The target was the transposon-transfer assisting protein from Bacillota.

Target sequence: MRNVNLEENELTITAIFQQHTKEETIQTLKEALEVLEQEESDSENDEIIEIINSTVGKLQQIEDKYYYSLDLNYYLNNLEDDAYEA

Starting nanobody, numbered sequentially along the chain: DVQLVESGGGLVQPGGSLRLSCAASGRTLITYTMGWFRQAPGKEREFIGAIIWANGETKYAVSEKGRFTISRDNSKNTLYLQMNSLRPEDTAVYYCAAVRPLSRGSFRDDADYWGQGTLVTVSS

Binding was never measured; all structures and outcomes described here were computed predictions.

The first candidate carried E57R/S106L, and its predicted binding went up. In the binder's CDR2, Glu57 had only grazed target Asn73 and Leu76, whereas Arg57 formed a hydrogen bond to Asn73 and a salt bridge with target Glu85. In CDR3, Ser106 had brushed target Asn78, and Leu106 made no lasting contact. A positive charge near the target's acidic tail was a plausible source of the gain, although neither edit was tested alone. Both were kept, and this design became the parent sequence for the next comparison.

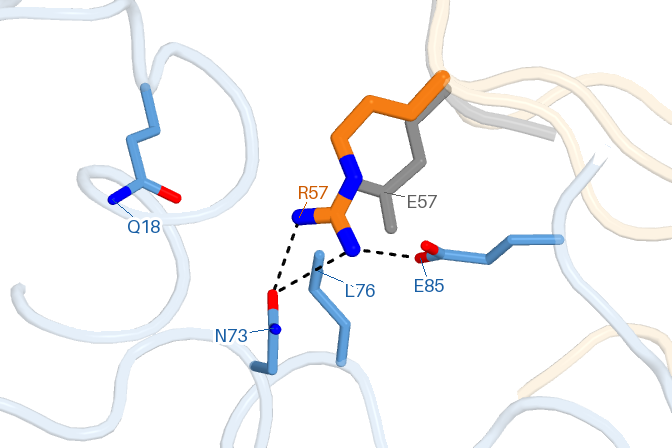
The E57R edit beside target Gln18, Asn73, Leu76 and Glu85, with the old side chain in gray, the new one in orange and target residues in blue. These views use one predicted model apiece and draw its polar contacts as dashes; the discussion ignores those that don't recur across predictions.

The A54V/G105K candidate was predicted to bind about as tightly as the parent sequence. Val54 in CDR2 rested against target Ile16 and Phe17 just as alanine had, and Lys105 in CDR3, like the glycine before it, only skimmed target Asn78. The larger side chains thus found no new partners, while binder Ile30 lost its contact with Phe17 and binder Asn55 its hydrogen bond to target Ala15. Neither edit was kept.

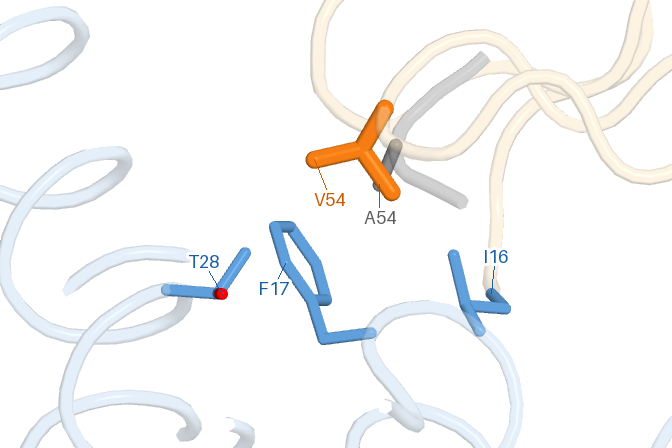
The A54V edit with target Ile16, Phe17 and Thr28.

With F107L in place, the binder was expected to hold the target much as before. Phe107 in CDR3 had lain against target Leu79 and Glu80, and the smaller leucine kept neither contact. The aromatic ring therefore appeared dispensable in this background, but removing it brought no advantage, and Phe107 stayed.

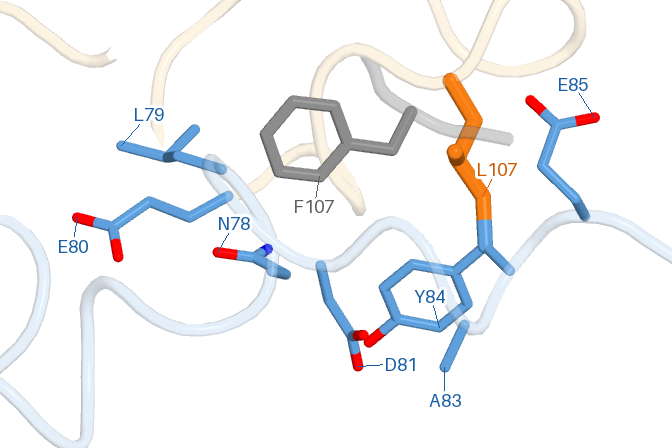
The F107L edit with target Asn78, Leu79, Glu80 and Tyr84.

Predicted binding strength for V99L was higher than for the parent sequence. Neither valine nor leucine at this CDR3 position touched the target consistently, and a backbone hydrogen bond from binder Gly66 to target Tyr84 was lost, so the contacts did not explain the gain. The larger side chain may have supported the loop from within. The edit was carried forward.

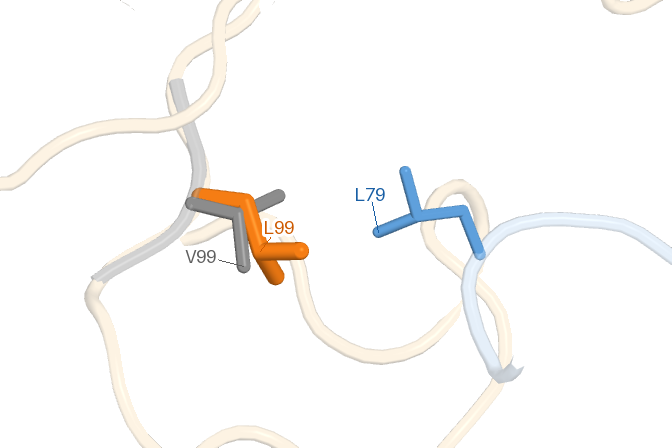
The V99L edit with target Leu79.

With R27V/I30D, both in CDR1, modelled binding rose. Arg27 had formed salt bridges with target Asp42 and Glu44 and a hydrogen bond to Asn45, while Val27 merely brushed target Glu39. Ile30 had nestled against target Phe17, Ala32 and Leu36, while Asp30 scarcely reached Phe17. Binder Thr28 also let go of Glu39, and binder Ala54 of target Ile16.

Against these losses, binder Thr31 gained contact with target Ala32, framework Phe37 met target Glu80, and Ala54 made a backbone hydrogen bond to target Gln19. The binder may have settled into a better overall fit, since the contacts of the edited residues could not account for the result. The pair joined the parent sequence, with their separate contributions unknown.

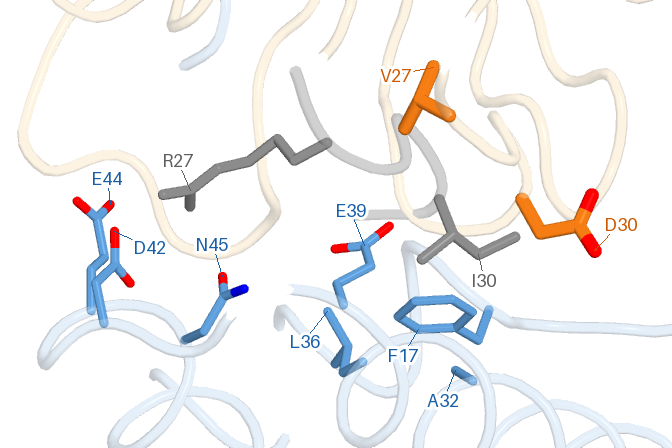
The R27V/I30D edits with target Phe17, Ala32, Leu36, Glu39, Asp42, Glu44 and Asn45.

Taken alone, P101L was predicted to make binding far weaker than that of the parent sequence. Pro101 in CDR3 had fitted against Ile13 and Ile48, both in target helices, and with leucine there the binder could not be placed reliably. Proline offers a compact nonpolar surface and restricts the backbone, and leucine could have upset either the fit or the loop's shape. Pro101 was retained.

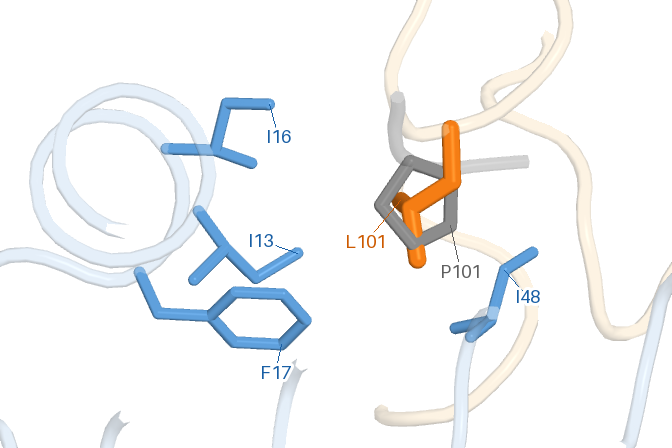
The P101L edit with target Ile13, Ile16, Phe17 and Ile48.

Once N55T/R57Y was introduced into CDR2, the modelled binder held the target much more loosely. Asn55 had hydrogen-bonded to the target backbone at Ala15, Ile16 and Gln18, whereas Thr55 simply leaned on target Phe17 and Gln18. Tyr57 likewise traded the arginine's hydrogen bonds to target Gln18 and Asn73 for packing against Leu76. The new packing apparently could not replace this polar network, though the loss could not be assigned to either edit. Both were dropped.

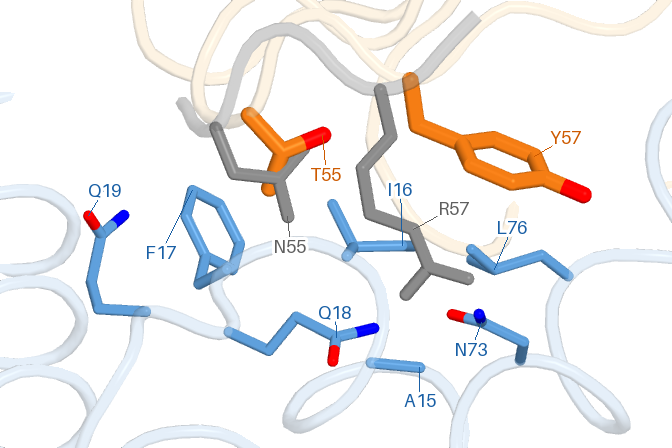
The N55T/R57Y edits with target Ala15, Ile16, Phe17, Gln18, Asn73 and Leu76.

Computed binding strength for I52L/K59S was far lower than for the parent sequence. In CDR2, Ile52 had sat against target Ile16 and Leu76, and Lys59 had hydrogen-bonded to target Asn73 while lying along Leu76 and Tyr84. The edited binder shifted on the target, bringing Leu52 to target Phe17 and Ala32, and Ser59 to Phe17 and the Ile16 backbone. Framework contacts with target Glu80 and Asp82 disappeared. One or both original residues probably helped set the binder's orientation, and both were retained.

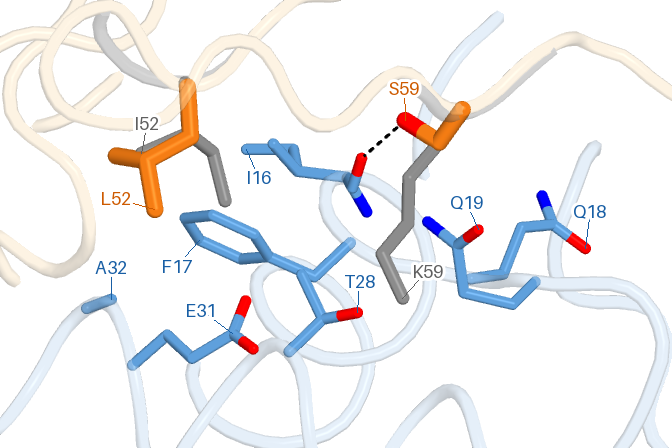
The I52L/K59S edits, in an overlay of the two binders, with target Ile16, Phe17, Gln18 and Ala32.

The CDR3 edits L102N/R104Y sent predicted binding down. Leu102 had filled a site lined by target Asn9, Thr12, Ile13, Ile48 and Ile51, where the polar Asn102 made only glancing contacts. Tyr104 gave up the arginine's salt bridge with target Glu47 and hardly reached Thr12. Lost nonpolar packing, lost charge pairing or both could have been responsible, and the candidate was set aside.

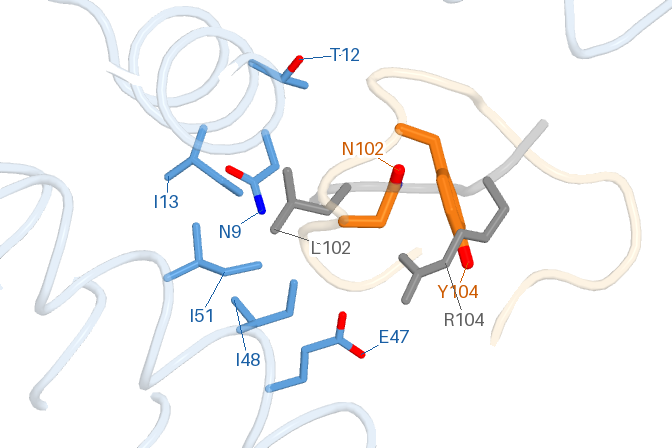
The L102N/R104Y edits with target Asn9, Thr12, Ile13, Glu47, Ile48 and Ile51.

The N55H/R100L candidate was expected to bind far less tightly than the parent sequence. No dependable arrangement of the complex emerged, so only the old contacts could be read. Asn55 in CDR2 had bonded to the target backbone. Arg100 in CDR3 had formed salt bridges with target Asp42 and Glu44, hydrogen-bonded to Asn45 and rested against Ile48. Leucine could supply neither the charge nor the side-chain hydrogen bond, but histidine might also have been a poor fit at position 55. Neither edit was kept.

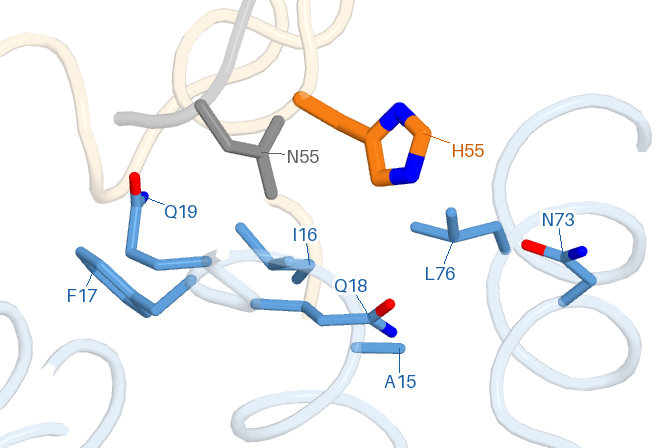
The N55H edit with target Ala15, Ile16, Phe17, Gln18 and Gln19.

With N55F as the only edit, the binder was predicted to grip the target much more loosely. It no longer had a well-defined position on the target. The small amide of asparagine can both donate and accept hydrogen bonds, which suited the target backbone at Ala15, Ile16 and Gln18, whereas a phenyl ring adds bulk and has no comparable polar groups. A change at this CDR2 position was thus enough for a large loss, and Asn55 stayed.

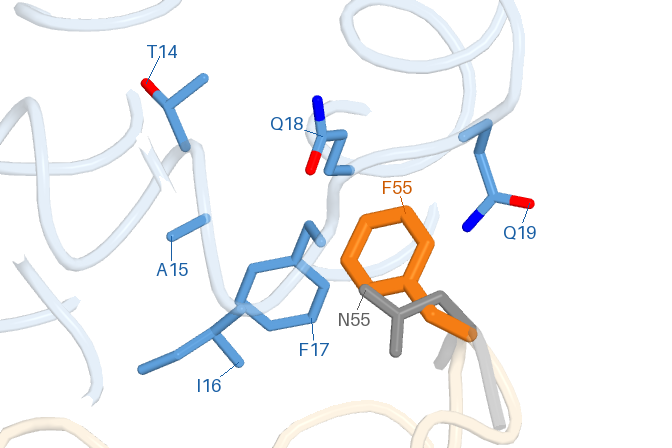
The N55F edit, overlaid on the parent complex, with target Ala15, Ile16, Phe17 and Gln18.

Modelled binding strength for L102D was lower than for the parent sequence. Where the CDR3 leucine had lodged among target Ile13, Ile48 and Ile51, aspartate only grazed target Thr12 and Ile16. Binder Ser103 picked up contacts with target Asn9 and Ile13, but framework Phe37 and Phe47 both parted from target Glu80. A short, charged side chain is costly to remove from water and probably suited this largely nonpolar site poorly. The edit was discarded.

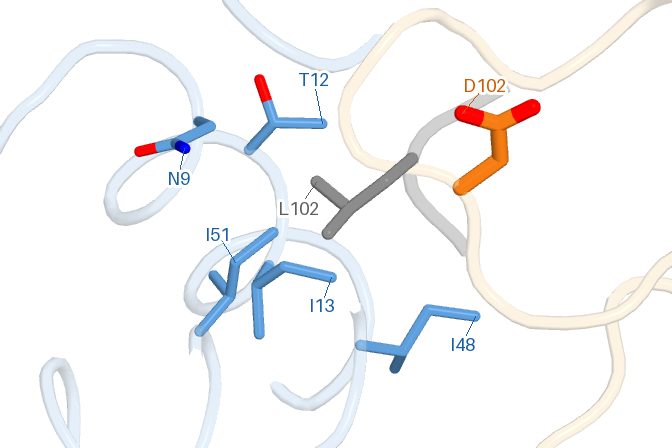
The L102D edit with target Asn9, Thr12, Ile13, Ile48 and Ile51.

With S103Q, computed binding fell. Ser103 in CDR3 had no regular partner on the target, and glutamine reached far enough to hydrogen-bond to target Glu44. However, binder Leu102 lost contact with target Ile48, binder Phe107 lost a backbone hydrogen bond to target Leu79, and framework Phe37 left target Glu80. The new bond seemed to come at the expense of the surrounding fit, and serine was retained.

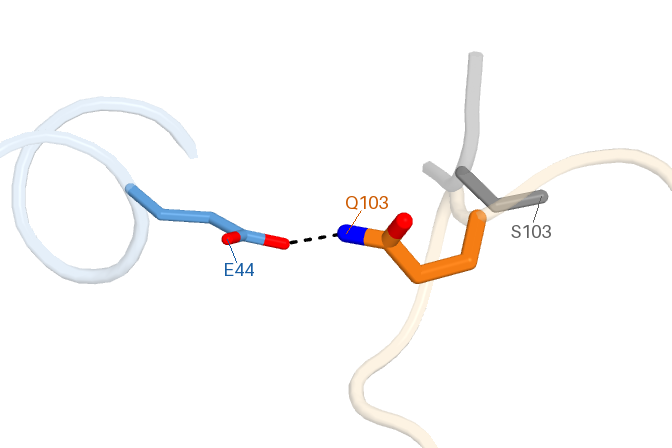
The S103Q edit with target Glu44.

On its own, L102F gave a candidate predicted to bind less tightly than the parent sequence. Phenylalanine preserved the leucine's contacts with target Asn9, Thr12, Ile13 and Ile51 but missed Ile48, and some of the binder's contacts with target Glu80, Asp82 and Tyr84 were lost too. Read alongside the asparagine and aspartate candidates, this suggested that the site favored leucine's shape as well as its nonpolar character. Leu102 remained.

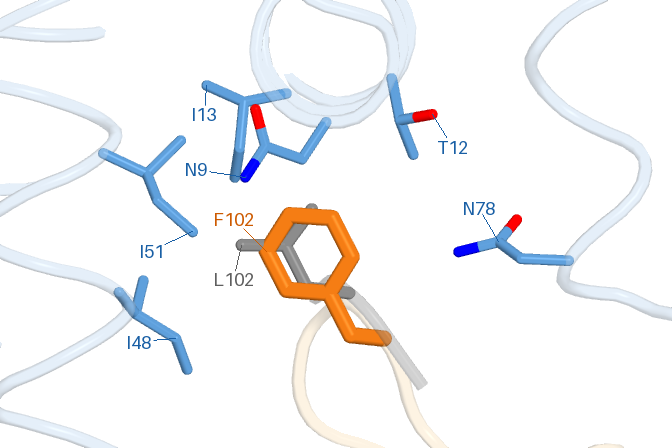
The L102F edit with target Asn9, Thr12, Ile13, Ile48, Ile51 and Asn78.

Once N55L was made in CDR2, the binder was expected to hold the target far more weakly. The complex could not be modelled with any certainty. Leucine is close to asparagine in size but lacks the amide that had bonded to the target backbone, so excess bulk was unlikely to be the whole explanation at this position. The threonine and histidine candidates, though each carried another edit, were also consistent with a need for that particular hydrogen-bonding geometry. The edit was not kept.

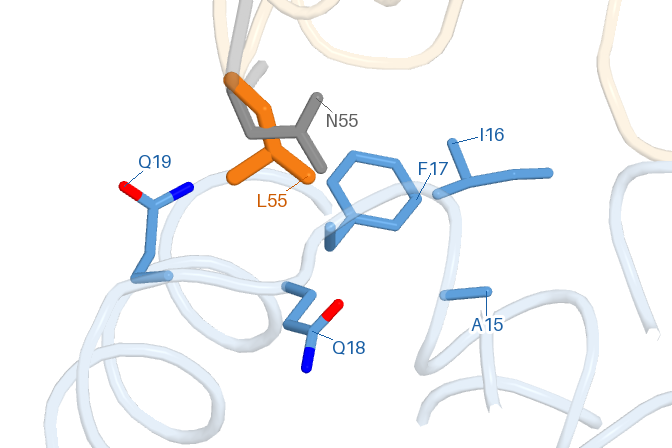
The N55L edit, overlaid on the parent complex, with target Ala15, Ile16, Phe17, Gln18 and Gln19.

Predicted binding strength for P101A lay far below that of the parent sequence. Ala101 touched target Ile16 in place of the proline's partners, Ile13 and Ile48. The effect spread from CDR3 to CDR2, where Asn55 and Arg57 both lost their hydrogen bonds to target Gln18. Since a smaller and a larger nonpolar residue had both fared badly, the shape and rigidity of the proline ring were probably what mattered. Proline was kept.

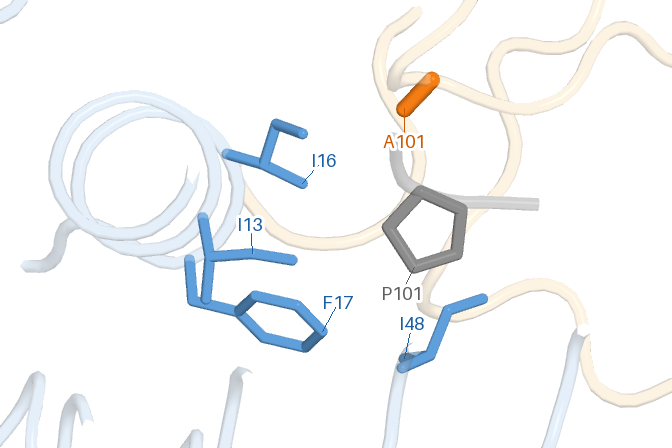
The P101A edit with target Ile13, Ile16, Phe17 and Ile48.

With R100Y/F107I in CDR3, modelled binding dropped sharply. No trustworthy placement of the binder was found. Tyrosine removed the positive charge that had paired with target Asp42 and Glu44, and isoleucine replaced a phenylalanine that, in this parent sequence, held target Leu79 and Glu80 through both packing and backbone hydrogen bonds. The earlier tolerance of F107L pointed toward position 100, but that candidate had a different side chain and background, so the cause remained open. Both edits were dropped.

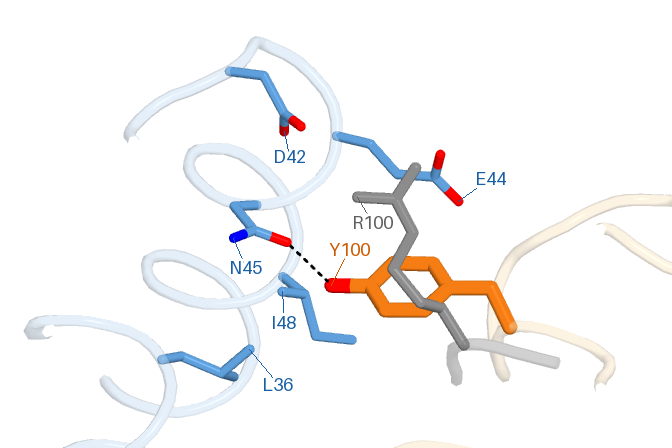
The R100Y edit with target Leu36, Asp42, Glu44, Asn45 and Ile48.

Taken alone, R100I was predicted to leave binding much weaker than that of the parent sequence. Again the binder found no settled position. Isoleucine might have imitated the nonpolar stem of arginine near target Ile48, but it offered nothing to target Asp42, Glu44 or Asn45. Nonpolar character alone appeared insufficient at this CDR3 position, and the edit was rejected.

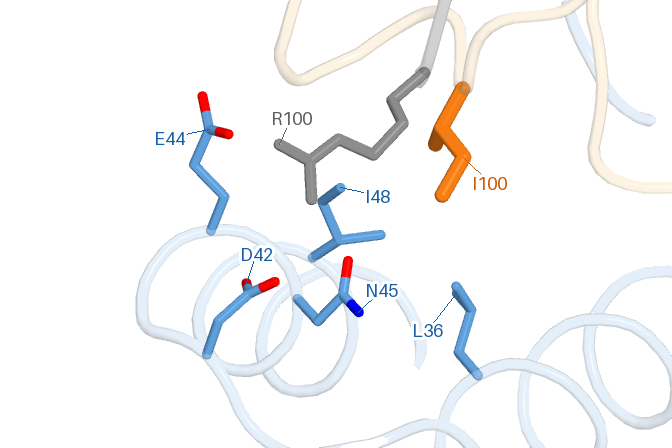
The R100I edit with target Leu36, Asp42, Glu44, Asn45 and Ile48.

With R100H in place, the modelled binder held the target far more loosely. His100 hydrogen-bonded to target Glu39 but reproduced none of the arginine's contacts. Framework Phe37 and Phe47 also lost target Glu80, and binder Lys59 lost target Tyr84. Histidine is shorter than arginine and mostly uncharged at neutral pH, so, like the other replacements here, it probably lacked the combination of reach and charge that suited this acidic patch. Arg100 was retained.

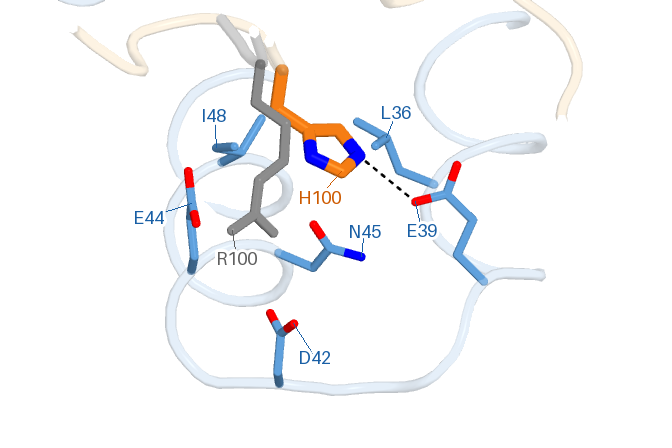
The R100H edit with target Leu36, Glu39, Asp42, Glu44, Asn45 and Ile48.

The best design overall carried R27V/I30D/E57R/V99L/S106L and was predicted to bind far more tightly than the starting nanobody.

Final sequence: DVQLVESGGGLVQPGGSLRLSCAASGVTLDTYTMGWFRQAPGKEREFIGAIIWANGRTKYAVSEKGRFTISRDNSKNTLYLQMNSLRPEDTAVYYCAALRPLSRGLFRDDADYWGQGTLVTVSS

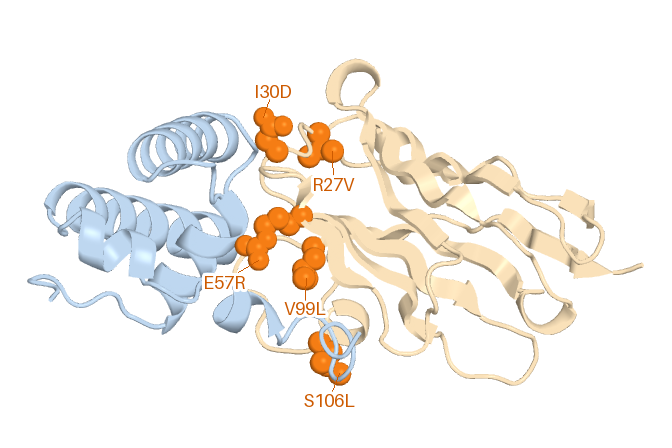
The whole final complex, with the target in pale blue, the binder in pale orange and the side chains that differ from the start as orange spheres.

For this target, the predictions most strongly favored keeping binder Asn55, Arg100 and Pro101. Position 55 called for a small amide able to bond to the target backbone at Ala15, Ile16 and Gln18. Position 100 called for a long, positive side chain facing target Asp42 and Glu44, and position 101 for a proline against target Ile13 and Ile48. Next to it, binder Leu102 suited the isoleucine-rich site better than a charged or aromatic residue did, although the penalties were smaller.

Evidence from paired edits also favored binder Ile52 against target Ile16 and Leu76, and the long, basic Arg57 and Lys59 near target Asn73. The framework's aromatic Phe37 and Phe47 rested against target Glu80 but were never varied. The predicted gains came with Leu99, with Val27 and Asp30 together, and with Arg57 and Leu106 together, all of which left the binder's central residues in place. The predictions weighed against replacing its polar anchors with nonpolar bulk, resizing the side chains that fitted the target's helices, or adding a hydrogen bond at the cost of the packing around it.